# Computational notebook: a minibinder against a DUF4982 domain

The target is a DUF4982 domain-containing protein from uncultured Acetatifactor sp., and the binder is a 78-residue minibinder. The chemical problem is a mixed surface. Target strands and loops present many aromatic rings, among them Trp6, Trp13, Tyr15, Tyr28, Tyr51 and Tyr77, with the acids Asp8, Asp11 and Asp26 set between them. A binder has to cover the rings with well-fitted side chains and also satisfy the charge and the exposed strand edges.

Structures and binding outcomes here are both computed by a structure prediction model; nothing was measured.

Target sequence: MNGYRWTDAVDGWTYEGYEGKPTWVDAYTDAAEVEIFINGTSAGRSPVKDYYAKVPCFYQPGELLGVGYDGNGKELYRTSVRTAGQETEICAVPDKTILQAGEEDFCFIDISVTDSQGRLKLLPERKVEIRIEGAGSIQGFGSANHLNEEKFNQPCHTTYLGRLQAVIRSGKKPGEIKVTFSGEGMEDAVVRLRAEA

Starting binder, the first parent sequence: SDLARLFGLEPPEEILDIEVEPLADGNLVVTLFIRNRDTGRVKRRRFFISADDPAGPKPFQERETEPDNPLLLHTRPR

Each design below changes the parent sequence, meaning the best design so far.

## 1. H74K

His74 sits on the binder's last strand, where its backbone pairs with the backbone of target Asp26. With H74K, this binder is predicted to grip the target worse. Lys74 keeps the backbone pairing, gains a salt bridge with target Asp11 and packs on Ala9, Val10 and Tyr28, but it also sits near the like charge of Arg5. The pose shifts, and binder Leu16 and Asp17 lose their contacts with Tyr51 and Tyr28. The local gains probably don't repay those losses. The parent sequence stays.

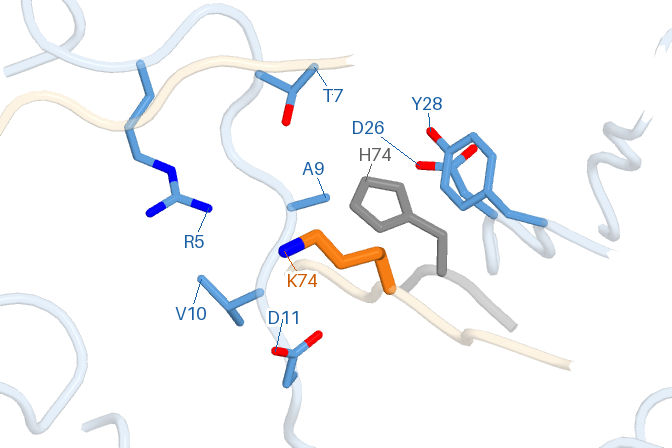
Close-up of H74K, with the old side chain gray, the new one orange and target residues Arg5, Thr7, Ala9, Val10, Asp11, Asp26 and Tyr28 blue. Dashes in these pictures mark polar contacts in a single prediction; some don't hold up in repeat predictions, and the text doesn't count them.

## 2. R46K

Arg46 is on the binder's third strand, lying against target Trp6. Looked at R46K today. Predicted call: reduces binding. Lys46 keeps the positive charge and finds new polar partners, a salt bridge with Asp110 and a hydrogen bond to Gln165, but gives up Trp6. The pose shifts, and Leu16 and Asp17 again lose Tyr51 and Tyr28. Lysine's slimmer side chain is perhaps a poorer cover for an aromatic ring. The parent sequence stays.

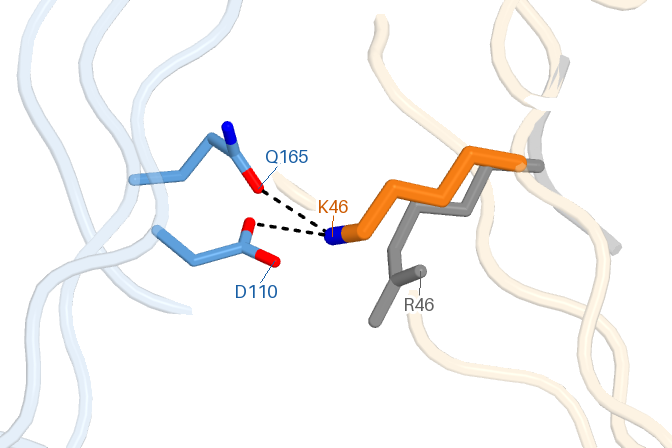
Close-up of R46K, the old binder laid onto the new pose, with target residues Asp110 and Gln165.

## 3. R78Y

Arg78 is the binder's last residue, only brushing target Pro22, Thr23 and Trp24. With R78Y, the binder appears, in the model, to bind the target just as tightly. Tyr78 touches the same three residues lightly and grazes Tyr18 as well. Elsewhere, Glu21 gains packing on Tyr160, while Phe48 loses Asn145, Phe60 loses Ala144 and Arg76 loses a backbone hydrogen bond to Tyr15. A residue with so little contact likely has little to lose or gain. The mutation isn't carried forward.

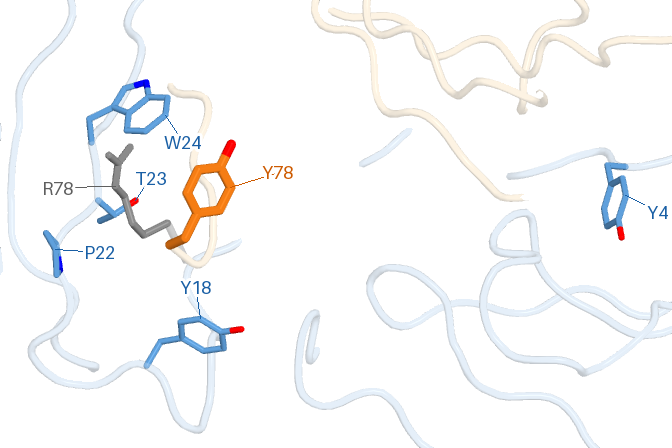
Close-up of R78Y, with target residues Tyr4, Tyr18, Pro22, Thr23 and Trp24.

## 4. P77I

Pro77, in the binder's C-terminal loop, packs against target Tyr15, Tyr18 and Leu123. With P77I, this binder is predicted to grip the target worse. Ile77 still covers both tyrosines but loses Leu123. The pose shifts: Leu73 gains Ala27 and His74 gains Asp11, while Asp17 loses packing on Tyr28 and Arg35 loses its hydrogen bond to Tyr51. Isoleucine is greasy too, so hydrophobicity alone doesn't seem to be enough here; proline's rigid shape may matter. The parent sequence stays.

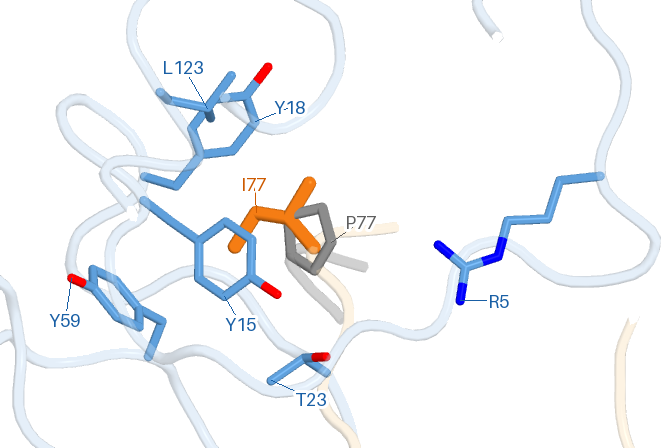
Close-up of P77I, with target residues Arg5, Tyr15, Tyr18, Thr23, Tyr59 and Leu123.

## 5. H74M

This design returns to His74, the strand residue paired with target Asp26, and tries a flexible, uncharged side chain. Looked at H74M today. Predicted call: reduces binding. Met74 keeps the backbone pairing and packs on Ala9, Val10, Asp11 and Tyr28, so the local contact list grows. The pose shifts, however, costing Leu23 its packing on Tyr160 and Arg35 its hydrogen bond to Tyr51. As with lysine, extra contact at position 74 comes with losses elsewhere, which may be why it doesn't help. The parent sequence stays.

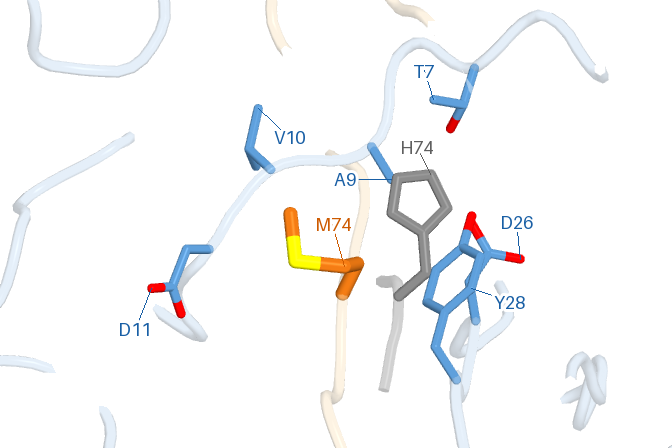
Close-up of H74M, with target residues Thr7, Ala9, Val10, Asp11, Asp26 and Tyr28.

## 6. L72N

Leu72 opens the binder's last strand. Its backbone pairs with that of target Tyr28, and its side chain packs on the same residue. With L72N, the binder appears, by prediction, to bind the target much less tightly. The model no longer settles on a bound arrangement it trusts, so there are no new contacts to read. The likely reason is polarity: asparagine's amide is a poor substitute for a greasy side chain against Tyr28. The parent sequence stays.

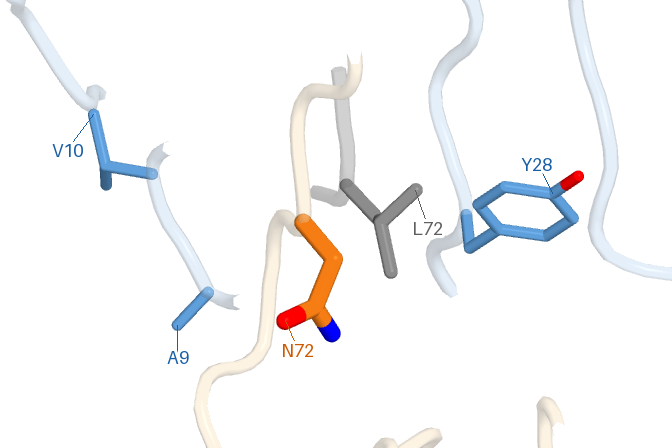
Close-up of L72N, with target residues Ala9, Val10 and Tyr28.

## 7. F33W

Phe33, on the binder's second strand, is another residue packed on target Tyr28. With F33W, this binder is predicted to grip the target worse. Trp33 leaves Tyr28 and packs on Arg5 instead. In the shifted pose, Leu3 and Ile15 gain Trp6 and Asp17 gains a salt bridge with Arg5, but Leu16 loses Tyr51 and Asp17 loses Tyr28. Both side chains are aromatic, so the larger size of tryptophan is the likelier problem. The parent sequence stays.

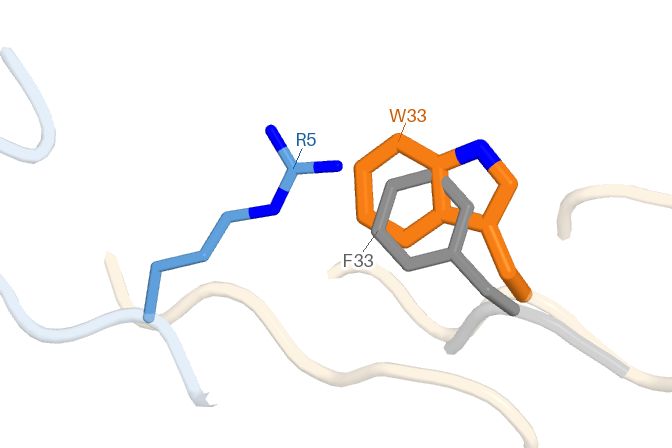
Close-up of F33W, the old binder laid onto the new pose, with target residue Arg5.

## 8. L71S

Leu71 lies in the loop before the last strand. It packs on target Thr29, Gly66, Val67, Tyr77, Arg78 and Thr79, and its backbone hydrogen-bonds to Thr79. Looked at L71S today. Predicted call: reduces binding, and by a large margin. No trustworthy bound arrangement emerges. Serine is small and polar, so it probably can't fill the space that leucine occupies among these residues. The parent sequence stays.

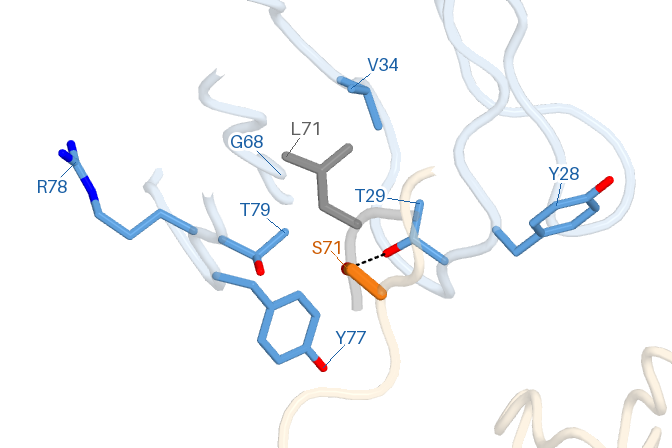
Close-up of L71S, with target residues Tyr28, Thr29, Val34, Gly68, Tyr77, Arg78 and Thr79.

## 9. L71K

The same leucine, with its broad contact across target residues 66–67 and 77–79, now becomes a long, charged side chain. With L71K, the binder appears, in the prediction, to bind the target far less tightly. The binder takes up a different pose, in which Lys71 forms a salt bridge with Asp11 and its backbone pairs with Tyr28. All the original packing by residue 71 is gone. A charged group is presumably ill suited to leucine's greasy site, and the salt bridge doesn't compensate. The parent sequence stays.

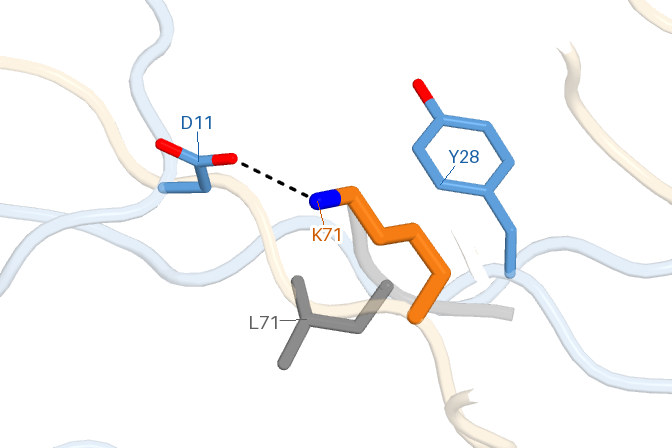
Close-up of L71K, the old binder laid onto the new pose, with target residues Asp11 and Tyr28.

## 10. R44K

Arg44, on the binder's third strand, just grazes target Ala9. With R44K, this binder is predicted to grip the target worse. Lys44 gains a salt bridge with Asp11, which looks favorable on its own. Yet the pose shifts: Leu73 gains Ala27, while Asp17 loses packing on Tyr28 and Leu23 loses Tyr160. The local contacts don't explain the result; the losses elsewhere may contribute. The parent sequence stays.

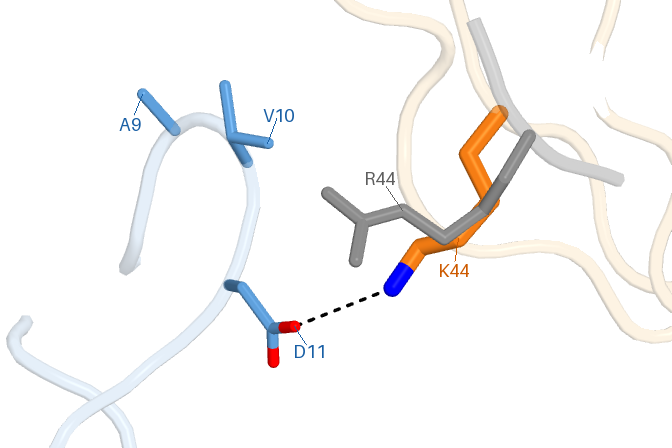
Close-up of R44K, with target residues Ala9, Val10 and Asp11.

## 11. L71A

Leu71 again, this time trimmed to a small side chain that is still nonpolar. Looked at L71A today. Predicted call: reduces binding, again by a large margin. The model finds no bound arrangement it trusts. Since alanine adds neither charge nor polarity, the loss points to size: the site around Thr29, Val67, Tyr77 and Thr79 seems to need leucine's bulk. The parent sequence stays.

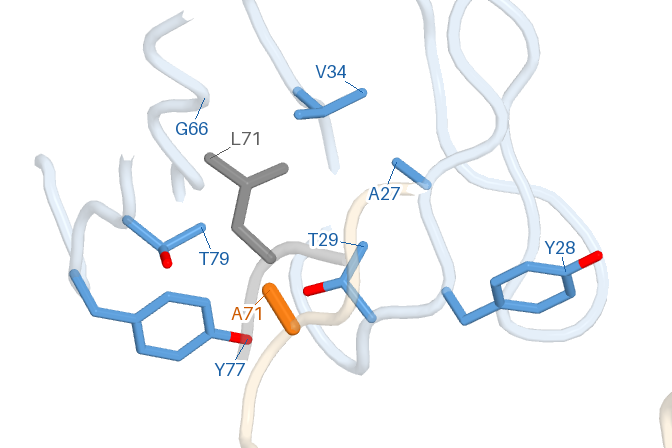
Close-up of L71A, with target residues Ala27, Tyr28, Thr29, Val34, Gly66, Tyr77 and Thr79.

## 12. H74V

His74, still paired through its backbone with target Asp26, is swapped for a compact, branched side chain. With H74V, the binder appears, in the model, to bind the target less tightly. Val74 keeps the pairing and packs on Ala9, Val10 and Tyr28. The pose shifts, Leu23 trades Tyr160 for Ser143, and Arg35 loses its hydrogen bond to Tyr51. Valine, like lysine and methionine, adds contact at this position without a predicted benefit, and the local contacts don't say why. The parent sequence stays.

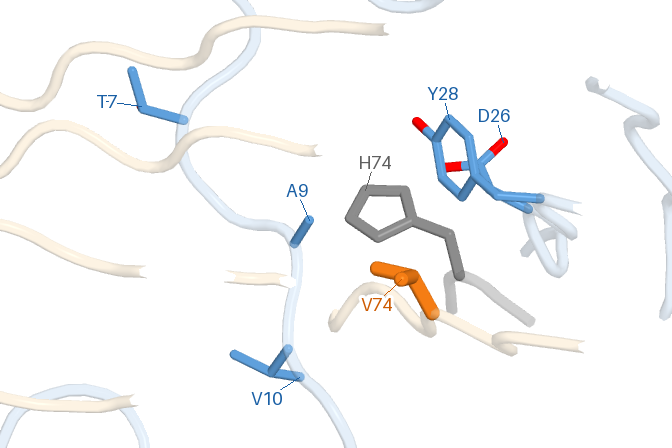
Close-up of H74V, with target residues Thr7, Ala9, Val10, Asp26 and Tyr28.

## 13. R35E

Arg35, on the binder's second strand, packs on target Tyr51 and hydrogen-bonds to it. With R35E, this binder is predicted to grip the target far worse. Glu35 reverses the charge and makes no lasting contact with the target. The pose shifts, and Leu16 also loses Tyr51 while Asp17 loses packing on Tyr28. The shorter, negative side chain probably can't replace arginine's cover over Tyr51. The parent sequence stays.

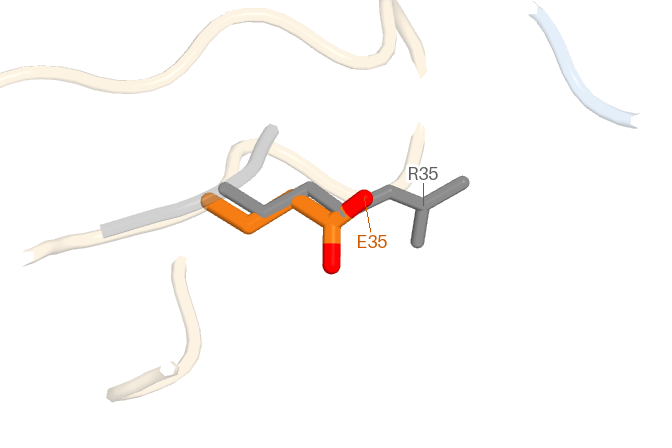
Close-up of R35E, the old binder laid onto the new pose, with no target residue close enough to be drawn.

## 14. V42F

Val42, on the binder's third strand, packs on target Tyr28. Looked at V42F today. Predicted call: enhances binding. Phe42 keeps Tyr28 and reaches Thr29 and Tyr51 too. Arg35 loses its hydrogen bond to Tyr51, evidently an affordable cost. The larger aromatic side chain likely helps by covering more of this tyrosine-rich patch. V42F is carried forward, and the parent sequence now has Phe42.

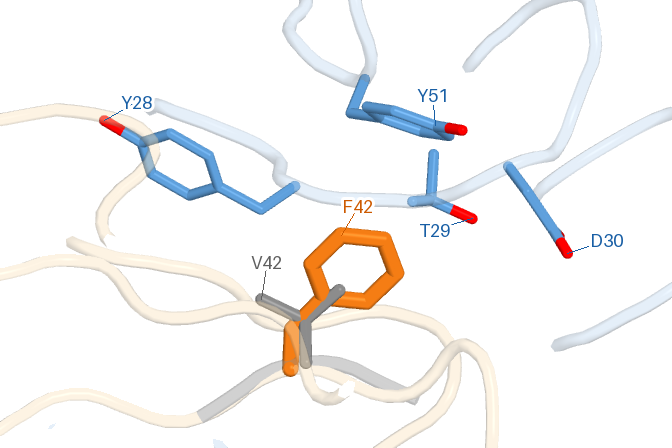
Close-up of V42F, with target residues Tyr28, Thr29, Asp30 and Tyr51.

## 15. F42Y

The new Phe42, packed on target Tyr28, Thr29 and Tyr51, gains a hydroxyl group. With F42Y, the binder appears, by prediction, to bind the target far less tightly. Tyr42 holds on to Tyr28 but loses Thr29 and Tyr51. The pose shifts, and Leu16 and Asp17 lose Tyr51 and Tyr28. The two side chains are nearly the same size, so the added polarity is the likely culprit. The parent sequence keeps Phe42.

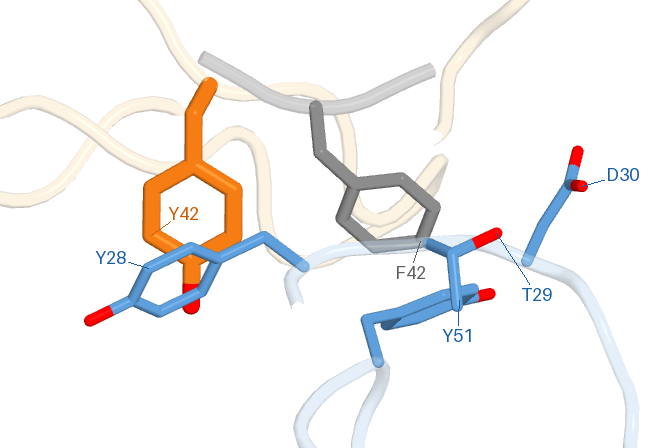
Close-up of F42Y, with target residues Tyr28, Thr29, Asp30 and Tyr51.

## 16. E66W

Glu66 sits in the loop leading to the binder's last strand, making only faint contact with target Asp8. With E66W, this binder is predicted to grip the target far worse. Trp66 finds no lasting contact of its own. The pose shifts: Asn69 gains a hydrogen bond to Thr79, while Asp17 loses packing on Tyr28 and Glu21 loses a hydrogen bond to Tyr160. A bulky aromatic may simply be too large for this loop. The parent sequence keeps Glu66.

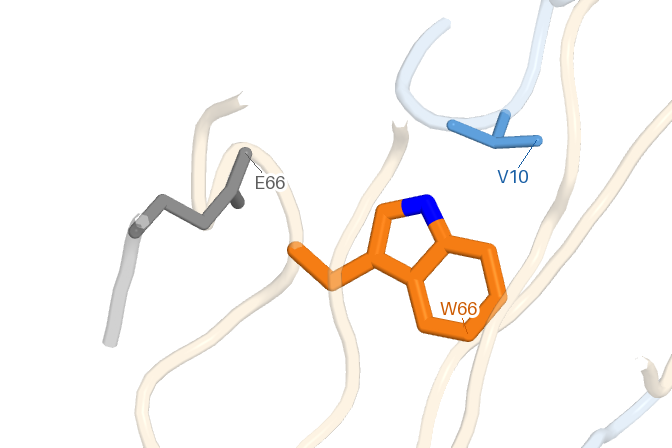
Close-up of E66W, the old binder laid onto the new pose, with target residue Val10.

## 17. E66D

The same loop residue, Glu66, is shortened while its negative charge is kept. Looked at E66D today. Predicted call: enhances binding. Asp66 has no lasting contact with the target. In the shifted pose, the side chain of Asn69 gains a hydrogen bond to the backbone of Arg78, but Leu23 loses Tyr160, and Leu71 loses Gly66 and its backbone hydrogen bond to Thr79. These contacts don't clearly account for the gain. E66D is carried forward alongside V42F.

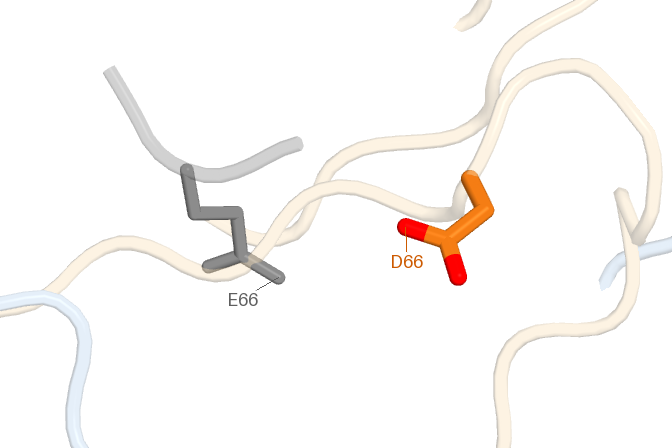
Close-up of E66D, the old binder laid onto the new pose, with no target residue close enough to be drawn.

## The best design

The overall best is the starting binder with V42F/E66D, predicted to bind far better than the start.

Final binder: SDLARLFGLEPPEEILDIEVEPLADGNLVVTLFIRNRDTGRFKRRRFFISADDPAGPKPFQERETDPDNPLLLHTRPR

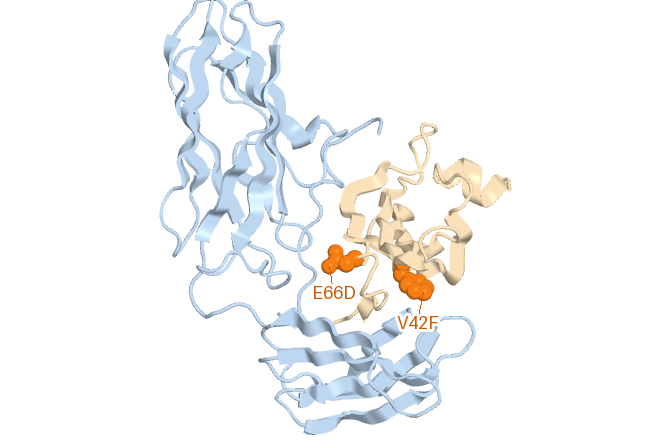
The whole final complex, target pale blue and binder pale orange, with the side chains that differ from the start as orange spheres.

## What this target wants from a binder

The predictions favor a greasy, well-fitted core around target Tyr28, Tyr51 and Tyr77. Position 71 needs leucine's size and nonpolar character: serine, alanine and lysine all fail badly in the model. Position 72 also favors leucine over polar asparagine. At position 42, phenylalanine does better than valine, and much better than tyrosine. Position 33 favors phenylalanine over the larger tryptophan.

Arginine is favored at 35, where glutamate is much worse, and at 44 and 46, where lysine is worse despite its new salt bridges. Proline is preferred to isoleucine at 77. Histidine at 74 outperforms lysine, methionine and valine, though the contacts don't show why. Position 78 tolerates tyrosine in place of arginine. At 66 a short acid is favored and tryptophan is best avoided, again without a clear explanation from the contacts.

The broader lesson is to avoid polar or undersized side chains in the greasy core, and not to count a new salt bridge as a gain until the rest of the pose has been checked.